# A nanobody against bacterial flavohemoprotein

The nanobody covered a mostly helical surface of a bacterial flavohemoprotein, made of neighboring helical stretches and the short loop between them. Leucine, valine, alanine and proline offered nonpolar packing there, among polar side chains that included a lysine in the loop and a glutamate and an aspartate beyond it.

Target sequence: MTPEKIELVQGTWARVAPNADQVAVLFYDRLFEIAPEVKPLFKGDMQEQGKKLMQMLSLAVNGLPKLEALVPAVQDMGVRHLDYRVKPEHYDSVGAALLWTLEQGLGEDYTPEVRQAWTETYVTLATVMKDAAAAAAA

Starting nanobody sequence: QVQLQESGGGLVQAGGSLRLSCAASAADISRYTMGWYRQAPGKERAAAAAASRGGHTWAADSVKGRFTISRDNAKNTVYLQMNSLKPEDTAVYYCAAFDLDSGFTEYWGQGTQVTVSS

Backbone model:
């Protein structure tokens, strides 16, 4: 990712992160709309899951130049949180829900350049998550 | 703030092995994710390997099976064992520490040169 794309992602995230509880609600509502089969995998307190999602996104955004360092840390978190039942094919639906949620939160600031930068960020994060899940299953 | 000092770089023939060390001071590495990064001539700095504080490791596809990161929290030291070295492994190697509890704060060593001759 270029420095310009990193600044776009970090700048737009700073705009939506203060509304983290609302962002998490929008995200999960959209995810369950487009992929209802994943809903049973998200058990427990949805408010707490939303907080963890926002913390993970903040960590990923802040660590953009060095996302590879997150792979072993995600493995640590995966063991502690035991969310190993999310299958690789579900990550496309997660990405679609995330990008849609950002569009709602950013409105006119969700430019094609912002969308492209967030898409690159999510693809890298999804790869990190898939690698961590595969290592935990072995 | 953690301070990092690499050692163990040098010149080695292709097919050879080298072990890099990263001595940490001013803080305990047990709180950090540790990594080895490299920058080849004319290239961007890229991750080679990483180790979480929980003991999980990762290596880039280009070095997987040849490079092994390890950490010794008691000695406050991180290692990179490099086997089956190739000329394309020639780079400056950097030790890094990442504080994930306070966001994503990164700390870097000065770097050590590794040169692999054909």
């Amino acid at each position: 990712m270029t420095p310009e794309k990193i600044e776009l992602v970090q700048g737009t995230w700073a705009r939506v992160a203060p509304n983290a509880d609302q962002v998490a609600v929008l995200f999960y509502d959209r995810l369950f709309e487009i992929a209802p089969e994943v809903k049973p995998l998200f058990k427990g307190d949805m408010q707490e899951q939303g907080k963890k999602l926002m913390q993970m996104l903040s960590l990923a955004v802040n660590g953009l130049p060095k996302l590879e360092a997150l792979v072993p840390a995600v493995q640590d978190m995966g063991v502690r949180h035991l969310d190993y039942r999310v299958k690789p094919e579900h990550y496309d639906s997660v990405g679609a829900a995330l990008l849609w949620t950002l569009e709602q939160g950013l409105g006119e600031d969700y430019t094609p350049e912002v969308r492209q930068a967030w898409t690159e960020t999510y693809v890298t994060l999804a790869t990190v998550m898939k690698d961590a899940a595969a290592a935990a299953a072995a | 703030q953690v301070q990092l000092q690499e050692s163990g770089g040098g010149l080695v023939q292709a097919g050879g092995s080298l072990r890099l060390s990263c001595a940490a001071s001013a803080a305990d590495i047990s709180r950090y994710t540790m990594g080895w990064y490299r920058q080849a001539p004319g290239k961007e700095r890229a991750a080679a390997a990483a180790a979480s504080r929980g003991g999980h490791t990762w290596a880039a596809d280009s070095v997987k099976g040849r490079f092994t990161i390890s950490r010794d929290n008691a000695k406050n030291t991180v290692y990179l064992q490099m086997n089956s070295l190739k000329p394309e492994d020639t780079a400056v190697y950097y030790c890094a520490a990442f504080d994930l509890d306070s966001g994503f704060t990164e700390y870097w060593g000065q770097g050590t040169q590794v040169t692999v001759s054909s």

Every complex described here was modeled, and every binding outcome was predicted from those models without being measured. Residues are numbered sequentially along each chain, so the positions do not follow an antibody numbering scheme.

At the start, the binder's CDR2 loop lay over the target's Pro72, with Ser52, His56 and the backbone of Gly54 hydrogen bonding to target Asp76. In CDR3, Leu100 met target Leu59, while Phe98, Phe104 and Glu106 gathered around target Lys66, the glutamate forming a salt bridge. Each trial made replacements in the working design, meaning the best design up to that point.

1. Relative to the starting design, changing serine 52 to threonine and leucine 100 to proline made the predicted interaction much weaker. Ser52 had rested on target Pro72 and bonded to target Asp76, and Leu100 had covered target Leu59. The variant could not be placed reliably, so its contacts were unknown. Threonine's extra methyl group may have crowded a tight site, or proline may have distorted CDR3. Neither replacement was kept.

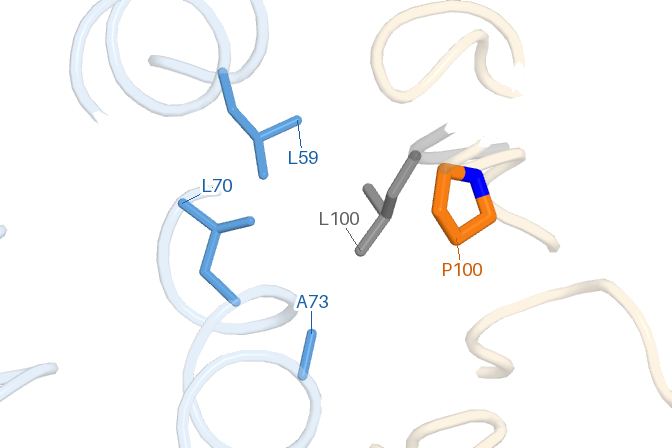
Leucine 100 to proline is overlaid on the earlier pose, with the old side chain in gray, the new one in orange and target Leu59, Leu70 and Ala73 in blue. Throughout, dashed lines are the polar contacts of just the one model drawn; some don't hold up in repeat predictions, and the text doesn't count them.

2. Incorporating glycine 54 to lysine and phenylalanine 104 to leucine was predicted to reduce affinity sharply. The Gly54 backbone had bonded to target Asp76, and the Phe104 ring had lain across target Asn62, Gly63 and Lys66. No dependable binding arrangement emerged. Glycine permits backbone shapes that lysine adopts poorly, and leucine covers less surface than phenylalanine, so either could have been responsible. The starting design stayed in place.

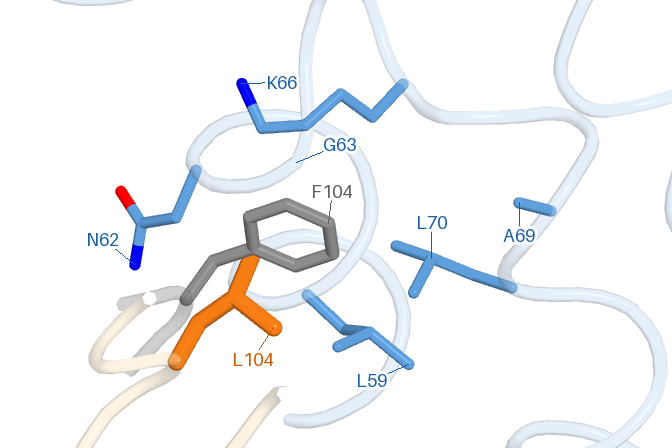
Phenylalanine 104 to leucine is shown among target Leu59, Asn62, Gly63, Lys66, Ala69 and Leu70.

3. The variant with threonine 57 to serine, phenylalanine 98 to methionine and leucine 100 to tryptophan was classed as strongly affinity-reducing in the prediction. Thr57 had only grazed the target, whereas Phe98 had pressed against target Lys66 and Ala69, and Leu100 against target Leu59. The new pose was too uncertain to interpret. Losing a ring at 98 while adding a bulky one at 100 may have spoiled the fit of CDR3, and the variant was dropped.

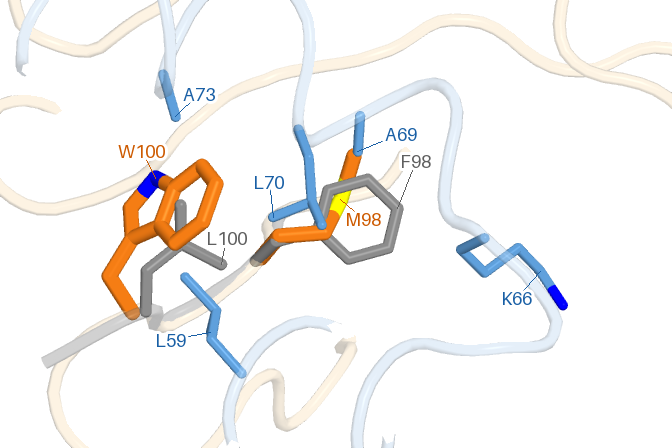
Leucine 100 to tryptophan and phenylalanine 98 to methionine are overlaid on the earlier pose near target Leu59, Lys66 and Ala69.

4. With threonine 57 to tyrosine and tryptophan 58 to methionine, the predicted interaction benefited. In CDR2, Tyr57 brushed target Pro72 and Gln75 as lightly as threonine had. Met58 retained tryptophan's packing against target Glu68 and Pro72 but gave up Val71. Elsewhere, binder Tyr37 reached target Ala69, while binder Ala47, Ala50 and Phe98 lost their packing against target Glu68, Pro72 and Ala69, respectively. These contacts did not explain the gain, although a flexible chain may have settled more easily than tryptophan's rigid ring. Both replacements entered the working design.

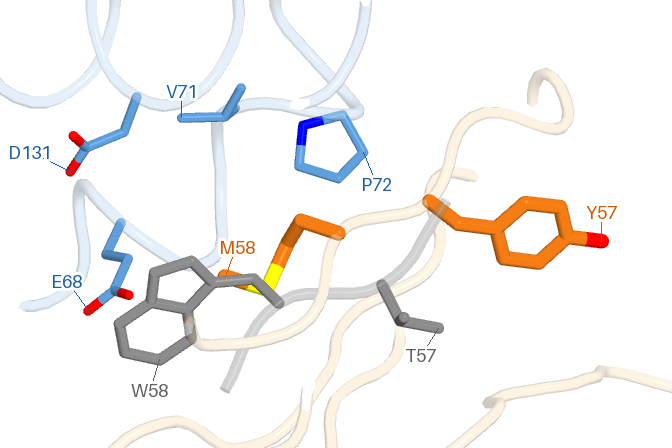
Tryptophan 58 to methionine and threonine 57 to tyrosine are shown with target Glu68, Val71, Pro72 and Asp131.

5. After threonine 33 to arginine and glycine 54 to glutamate, predicted affinity was greatly reduced. Thr33, in CDR1, had skimmed target Ala69, Leu70 and Ala73, and Gly54 had supplied its backbone bond to target Asp76. Modeling found no convincing placement for the variant. A long, charged arginine may have suited that nonpolar patch poorly, and glutamate could have both strained the loop and repelled the target's aspartate. The working design was unchanged.

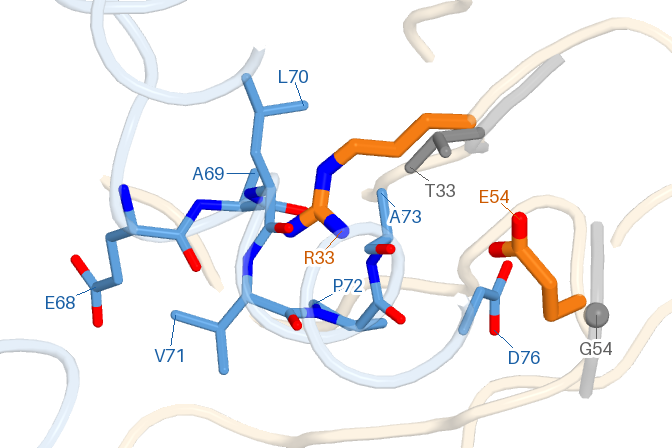
Threonine 33 to arginine and glycine 54 to glutamate are overlaid on the earlier pose beside target Ala69, Leu70, Ala73 and Asp76.

6. For methionine 58 to arginine, leucine 100 to methionine and glycine 103 to asparagine, the computed binding verdict was highly favorable. Gly103 in CDR3 had hardly reached target Asn62. Asn103 packed against and hydrogen bonded to target Ser58, bonded to the backbone of target Leu59, and used its own backbone to bond to target Asn62. Binder Arg58 added target Val71 to the packing on Glu68 and Pro72, while Met100 kept target Leu59 but lost Leu70. Binder Thr33 and Phe98 regained target Ala69 as Tyr37 left it, and binder Ala47 returned to target Glu68. The new polar anchor at 103 seemed the likeliest contributor, though it was not tested alone. All three replacements were carried forward.

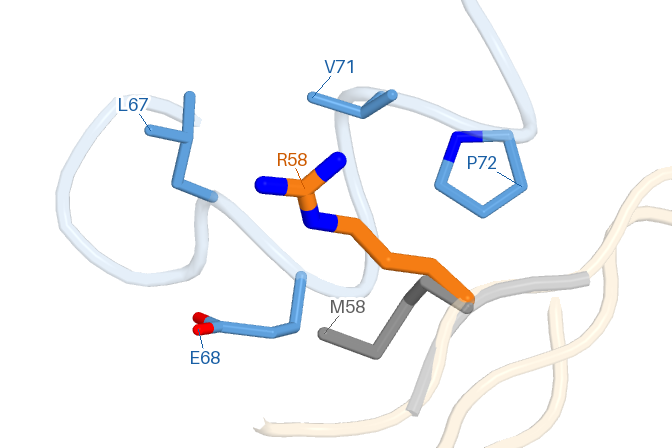
Methionine 58 to arginine is shown with the old binder laid onto the new pose, beside target Leu67, Glu68, Val71 and Pro72.

7. Relative to the working design, tyrosine 57 to threonine, arginine 58 to tryptophan and asparagine 103 to aspartate made the modeled interaction much weaker. The contacts gave little reason for this. Binder positions 57 and 58 kept their partners, and Asp103 preserved asparagine's bonds while adding a side-chain bond to target Asn62. Binder His56 gained packing on target Asp76, and Ala50 lost target Ala69. The cost of stripping water from a charged aspartate, or the return of a bulky ring at 58, may have outweighed the added contacts. The variant was set aside.

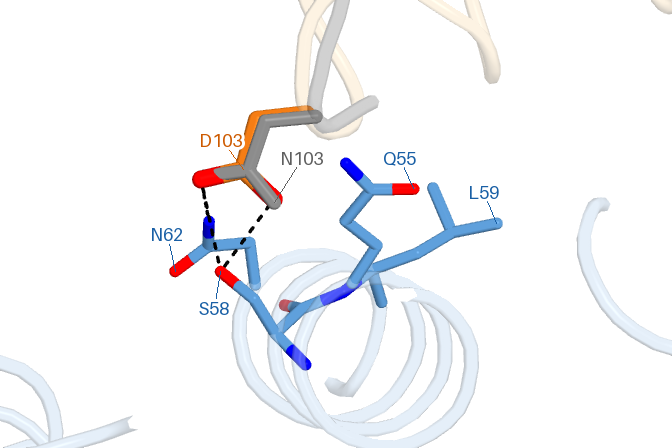
Asparagine 103 to aspartate is shown with target Gln55, Ser58, Leu59 and Asn62.

8. Incorporating aspartate 28 to serine, methionine 100 to leucine and asparagine 103 to glycine lowered the expected affinity substantially. Position 28, in CDR1, had no lasting contact with the target in either form, and Leu100 kept target Leu59 while adding Ala73. Gly103 retained only the backbone bond to target Asn62. The missing links to target Ser58 and the Leu59 backbone offered the most plausible explanation. None of the replacements was adopted.

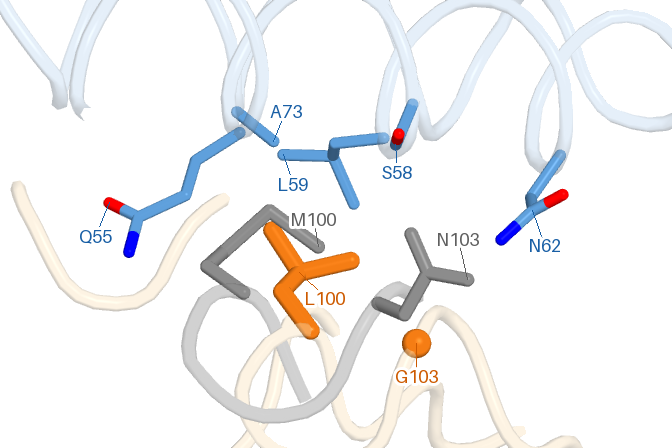
Asparagine 103 to glycine and methionine 100 to leucine are shown with target Ser58, Leu59, Asn62 and Ala73.

9. The pairing of arginine 58 to histidine and asparagine 103 to glycine was predicted to be strongly affinity-reducing. Binder His58 still met target Glu68 and Pro72 but no longer reached Val71, and binder Phe104 lost target Ala69. Gly103 again kept only its backbone bond to target Asn62. This strengthened the case for the asparagine side chain, although histidine may have shared in the loss. The working design was retained.

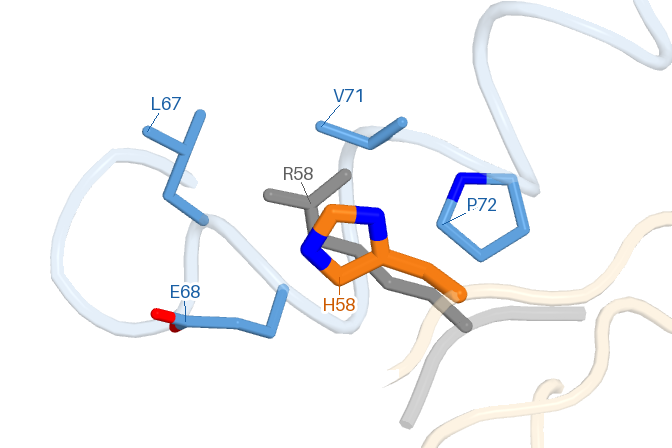
Arginine 58 to histidine is shown with target Leu67, Glu68, Val71 and Pro72.

10. With alanine 50 to threonine and arginine 58 to leucine, the modeled interaction benefited. Ala50 in CDR2 had touched only target Ala69. Thr50 kept that contact, packed against target Glu68 and hydrogen bonded to its backbone, something alanine's methyl group cannot do. Binder Leu58 held target Glu68 and Val71 while releasing Pro72. The new bond may have supplied the gain, and a positive charge at binder position 58 appeared dispensable despite the nearby glutamate. Both replacements joined the working design.

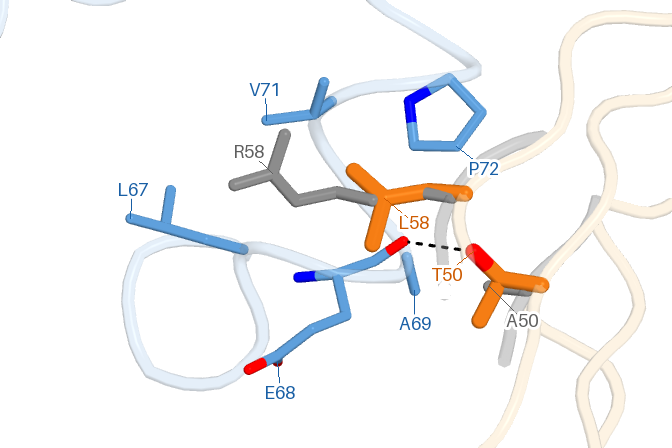
Arginine 58 to leucine and alanine 50 to threonine are shown with target Glu68, Ala69, Val71 and Pro72.

11. After serine 52 to arginine and phenylalanine 98 to aspartate, computed affinity fell steeply. Ser52 had fitted against target Pro72 while bonding to Asp76, and Phe98 had covered target Lys66 and Ala69. Although each new charge was opposite to that of a nearby target residue, no trustworthy pose resulted. Arginine was perhaps too large for serine's place, and aspartate could not offer the nonpolar face of a ring. Both were discarded.

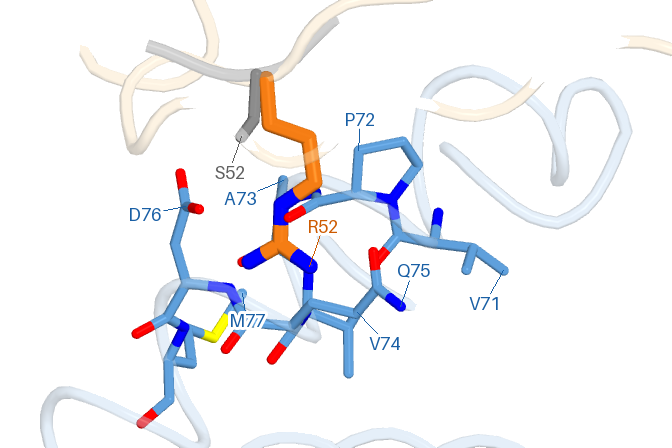
Serine 52 to arginine is overlaid on the earlier pose near target Pro72, Ala73, Gln75 and Asp76.

12. For threonine 50 to alanine, leucine 58 to tryptophan and asparagine 103 to glycine, the predicted binding verdict was highly unfavorable. These reversions removed the side chains that had bonded to target Ser58 and Asn62 and to the backbone of target Leu59 and Glu68. They also put a large ring where leucine had met target Glu68 and Val71. The variant's position on the target was unresolved, which suggested that binder Tyr57 and Met100 could not sustain the earlier gains by themselves. The working design stood.

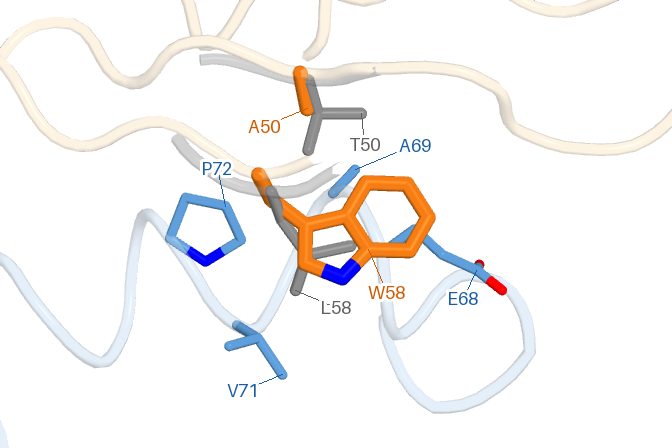
Leucine 58 to tryptophan and threonine 50 to alanine are overlaid on the earlier pose with target Glu68, Ala69, Val71 and Pro72.

13. Compared with the working design, threonine 50 to tryptophan and serine 52 to threonine made predicted binding far weaker. Thr50 had sat against target Glu68 and Ala69, and Ser52 against target Pro72 and Asp76, each combining packing with hydrogen bonding. No reliable complex was available to show new contacts. Both replacements added bulk where CDR2 approached the helix closely, so crowding was a reasonable inference. Neither went forward.

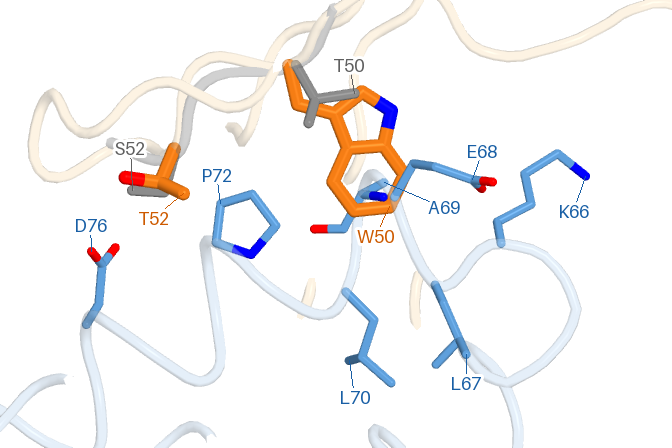
Threonine 50 to tryptophan and serine 52 to threonine are overlaid on the earlier pose near target Glu68, Ala69, Pro72 and Asp76.

14. Introducing glycine 54 to tyrosine and serine 102 to asparagine was predicted to cut affinity severely. Ser102 in CDR3 had made no consistent target contact, whereas the Gly54 backbone had bonded to target Asp76. The variant had no well-defined pose. Suspicion fell mainly on the large ring replacing glycine, though an effect of Asn102 on loop shape could not be excluded. The variant was not kept.

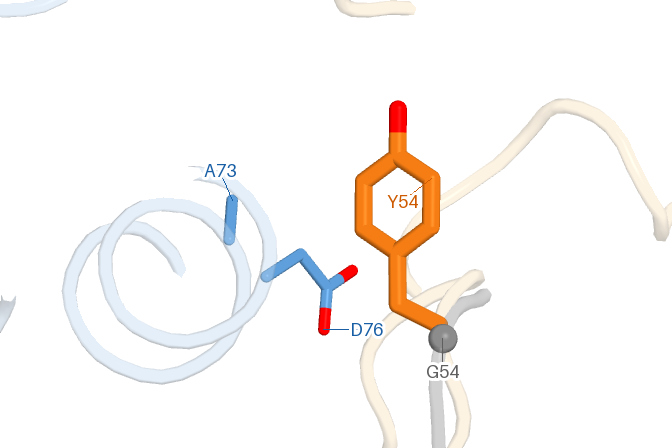
Glycine 54 to tyrosine is overlaid on the earlier pose beside target Ala73 and Asp76.

15. The variant combining glycine 54 to tyrosine with tyrosine 57 to threonine was computed to be strongly affinity-reducing. Tyr57 had only brushed target Gln75, so the firmer contact at stake was again the Gly54 backbone bond to target Asp76. The model could not settle on a placement. A similar result with a different accompanying replacement supported the inference that position 54 needed glycine's small size or flexibility. The working design remained as it was.

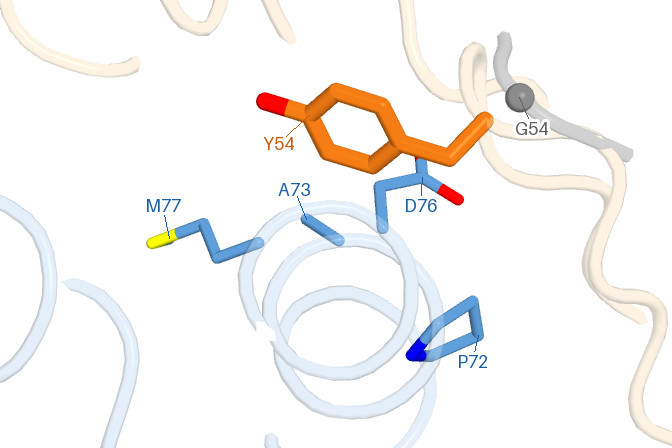
Glycine 54 to tyrosine is overlaid on the earlier pose with target Pro72, Ala73, Asp76 and Met77.

The best design overall came from trial 10. It differed from the start by alanine 50 to threonine, threonine 57 to tyrosine, tryptophan 58 to leucine, leucine 100 to methionine and glycine 103 to asparagine. Its predicted binding was far better than that of the starting design, and its interface was modeled with confidence.

Final nanobody sequence: QVQLQESGGGLVQAGGSLRLSCAASAADISRYTMGWYRQAPGKERAAAATASRGGHYLAADSVKGRFTISRDNAKNTVYLQMNSLKPEDTAVYYCAAFDMDSNFTEYWGQGTQVTVSS

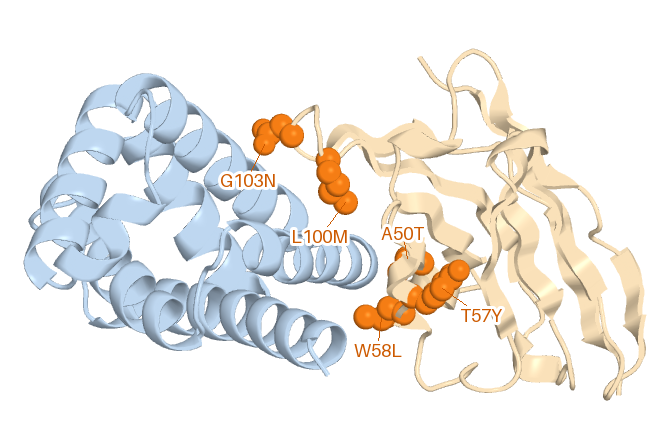
The whole final complex is shown with the target in pale blue, the binder in pale orange and the side chains that differ from the start as orange spheres.

Because every trial changed several residues, the preferences at individual positions remain inferences. In CDR2, the predictions favored small residues close to the helix: Thr50 bonding to the backbone of target Glu68, and Ser52 and Gly54 joining His56 around target Asp76. At binder position 58, each improvement carried a nonaromatic side chain with enough hydrocarbon to pack against target Glu68 and its neighbors. In CDR3, they favored a neutral amide at 103 for target Ser58, Leu59 and Asn62, and a flexible nonpolar residue such as methionine at 100 for target Leu59. The rings of binder Phe98 and Phe104 covered target Lys66 and Ala69, supported at the lysine by binder Glu106 and Trp108, which were never varied.

The predictions went against designs that put a side chain at binder position 54, enlarged Ser52, placed tryptophan at 50 or arginine at 33, used proline or tryptophan at 100, removed either CDR3 phenylalanine, or exchanged Asn103 for glycine or aspartate. Overall, they favored close packing and hydrogen bonds from compact, neutral side chains over added bulk or charge.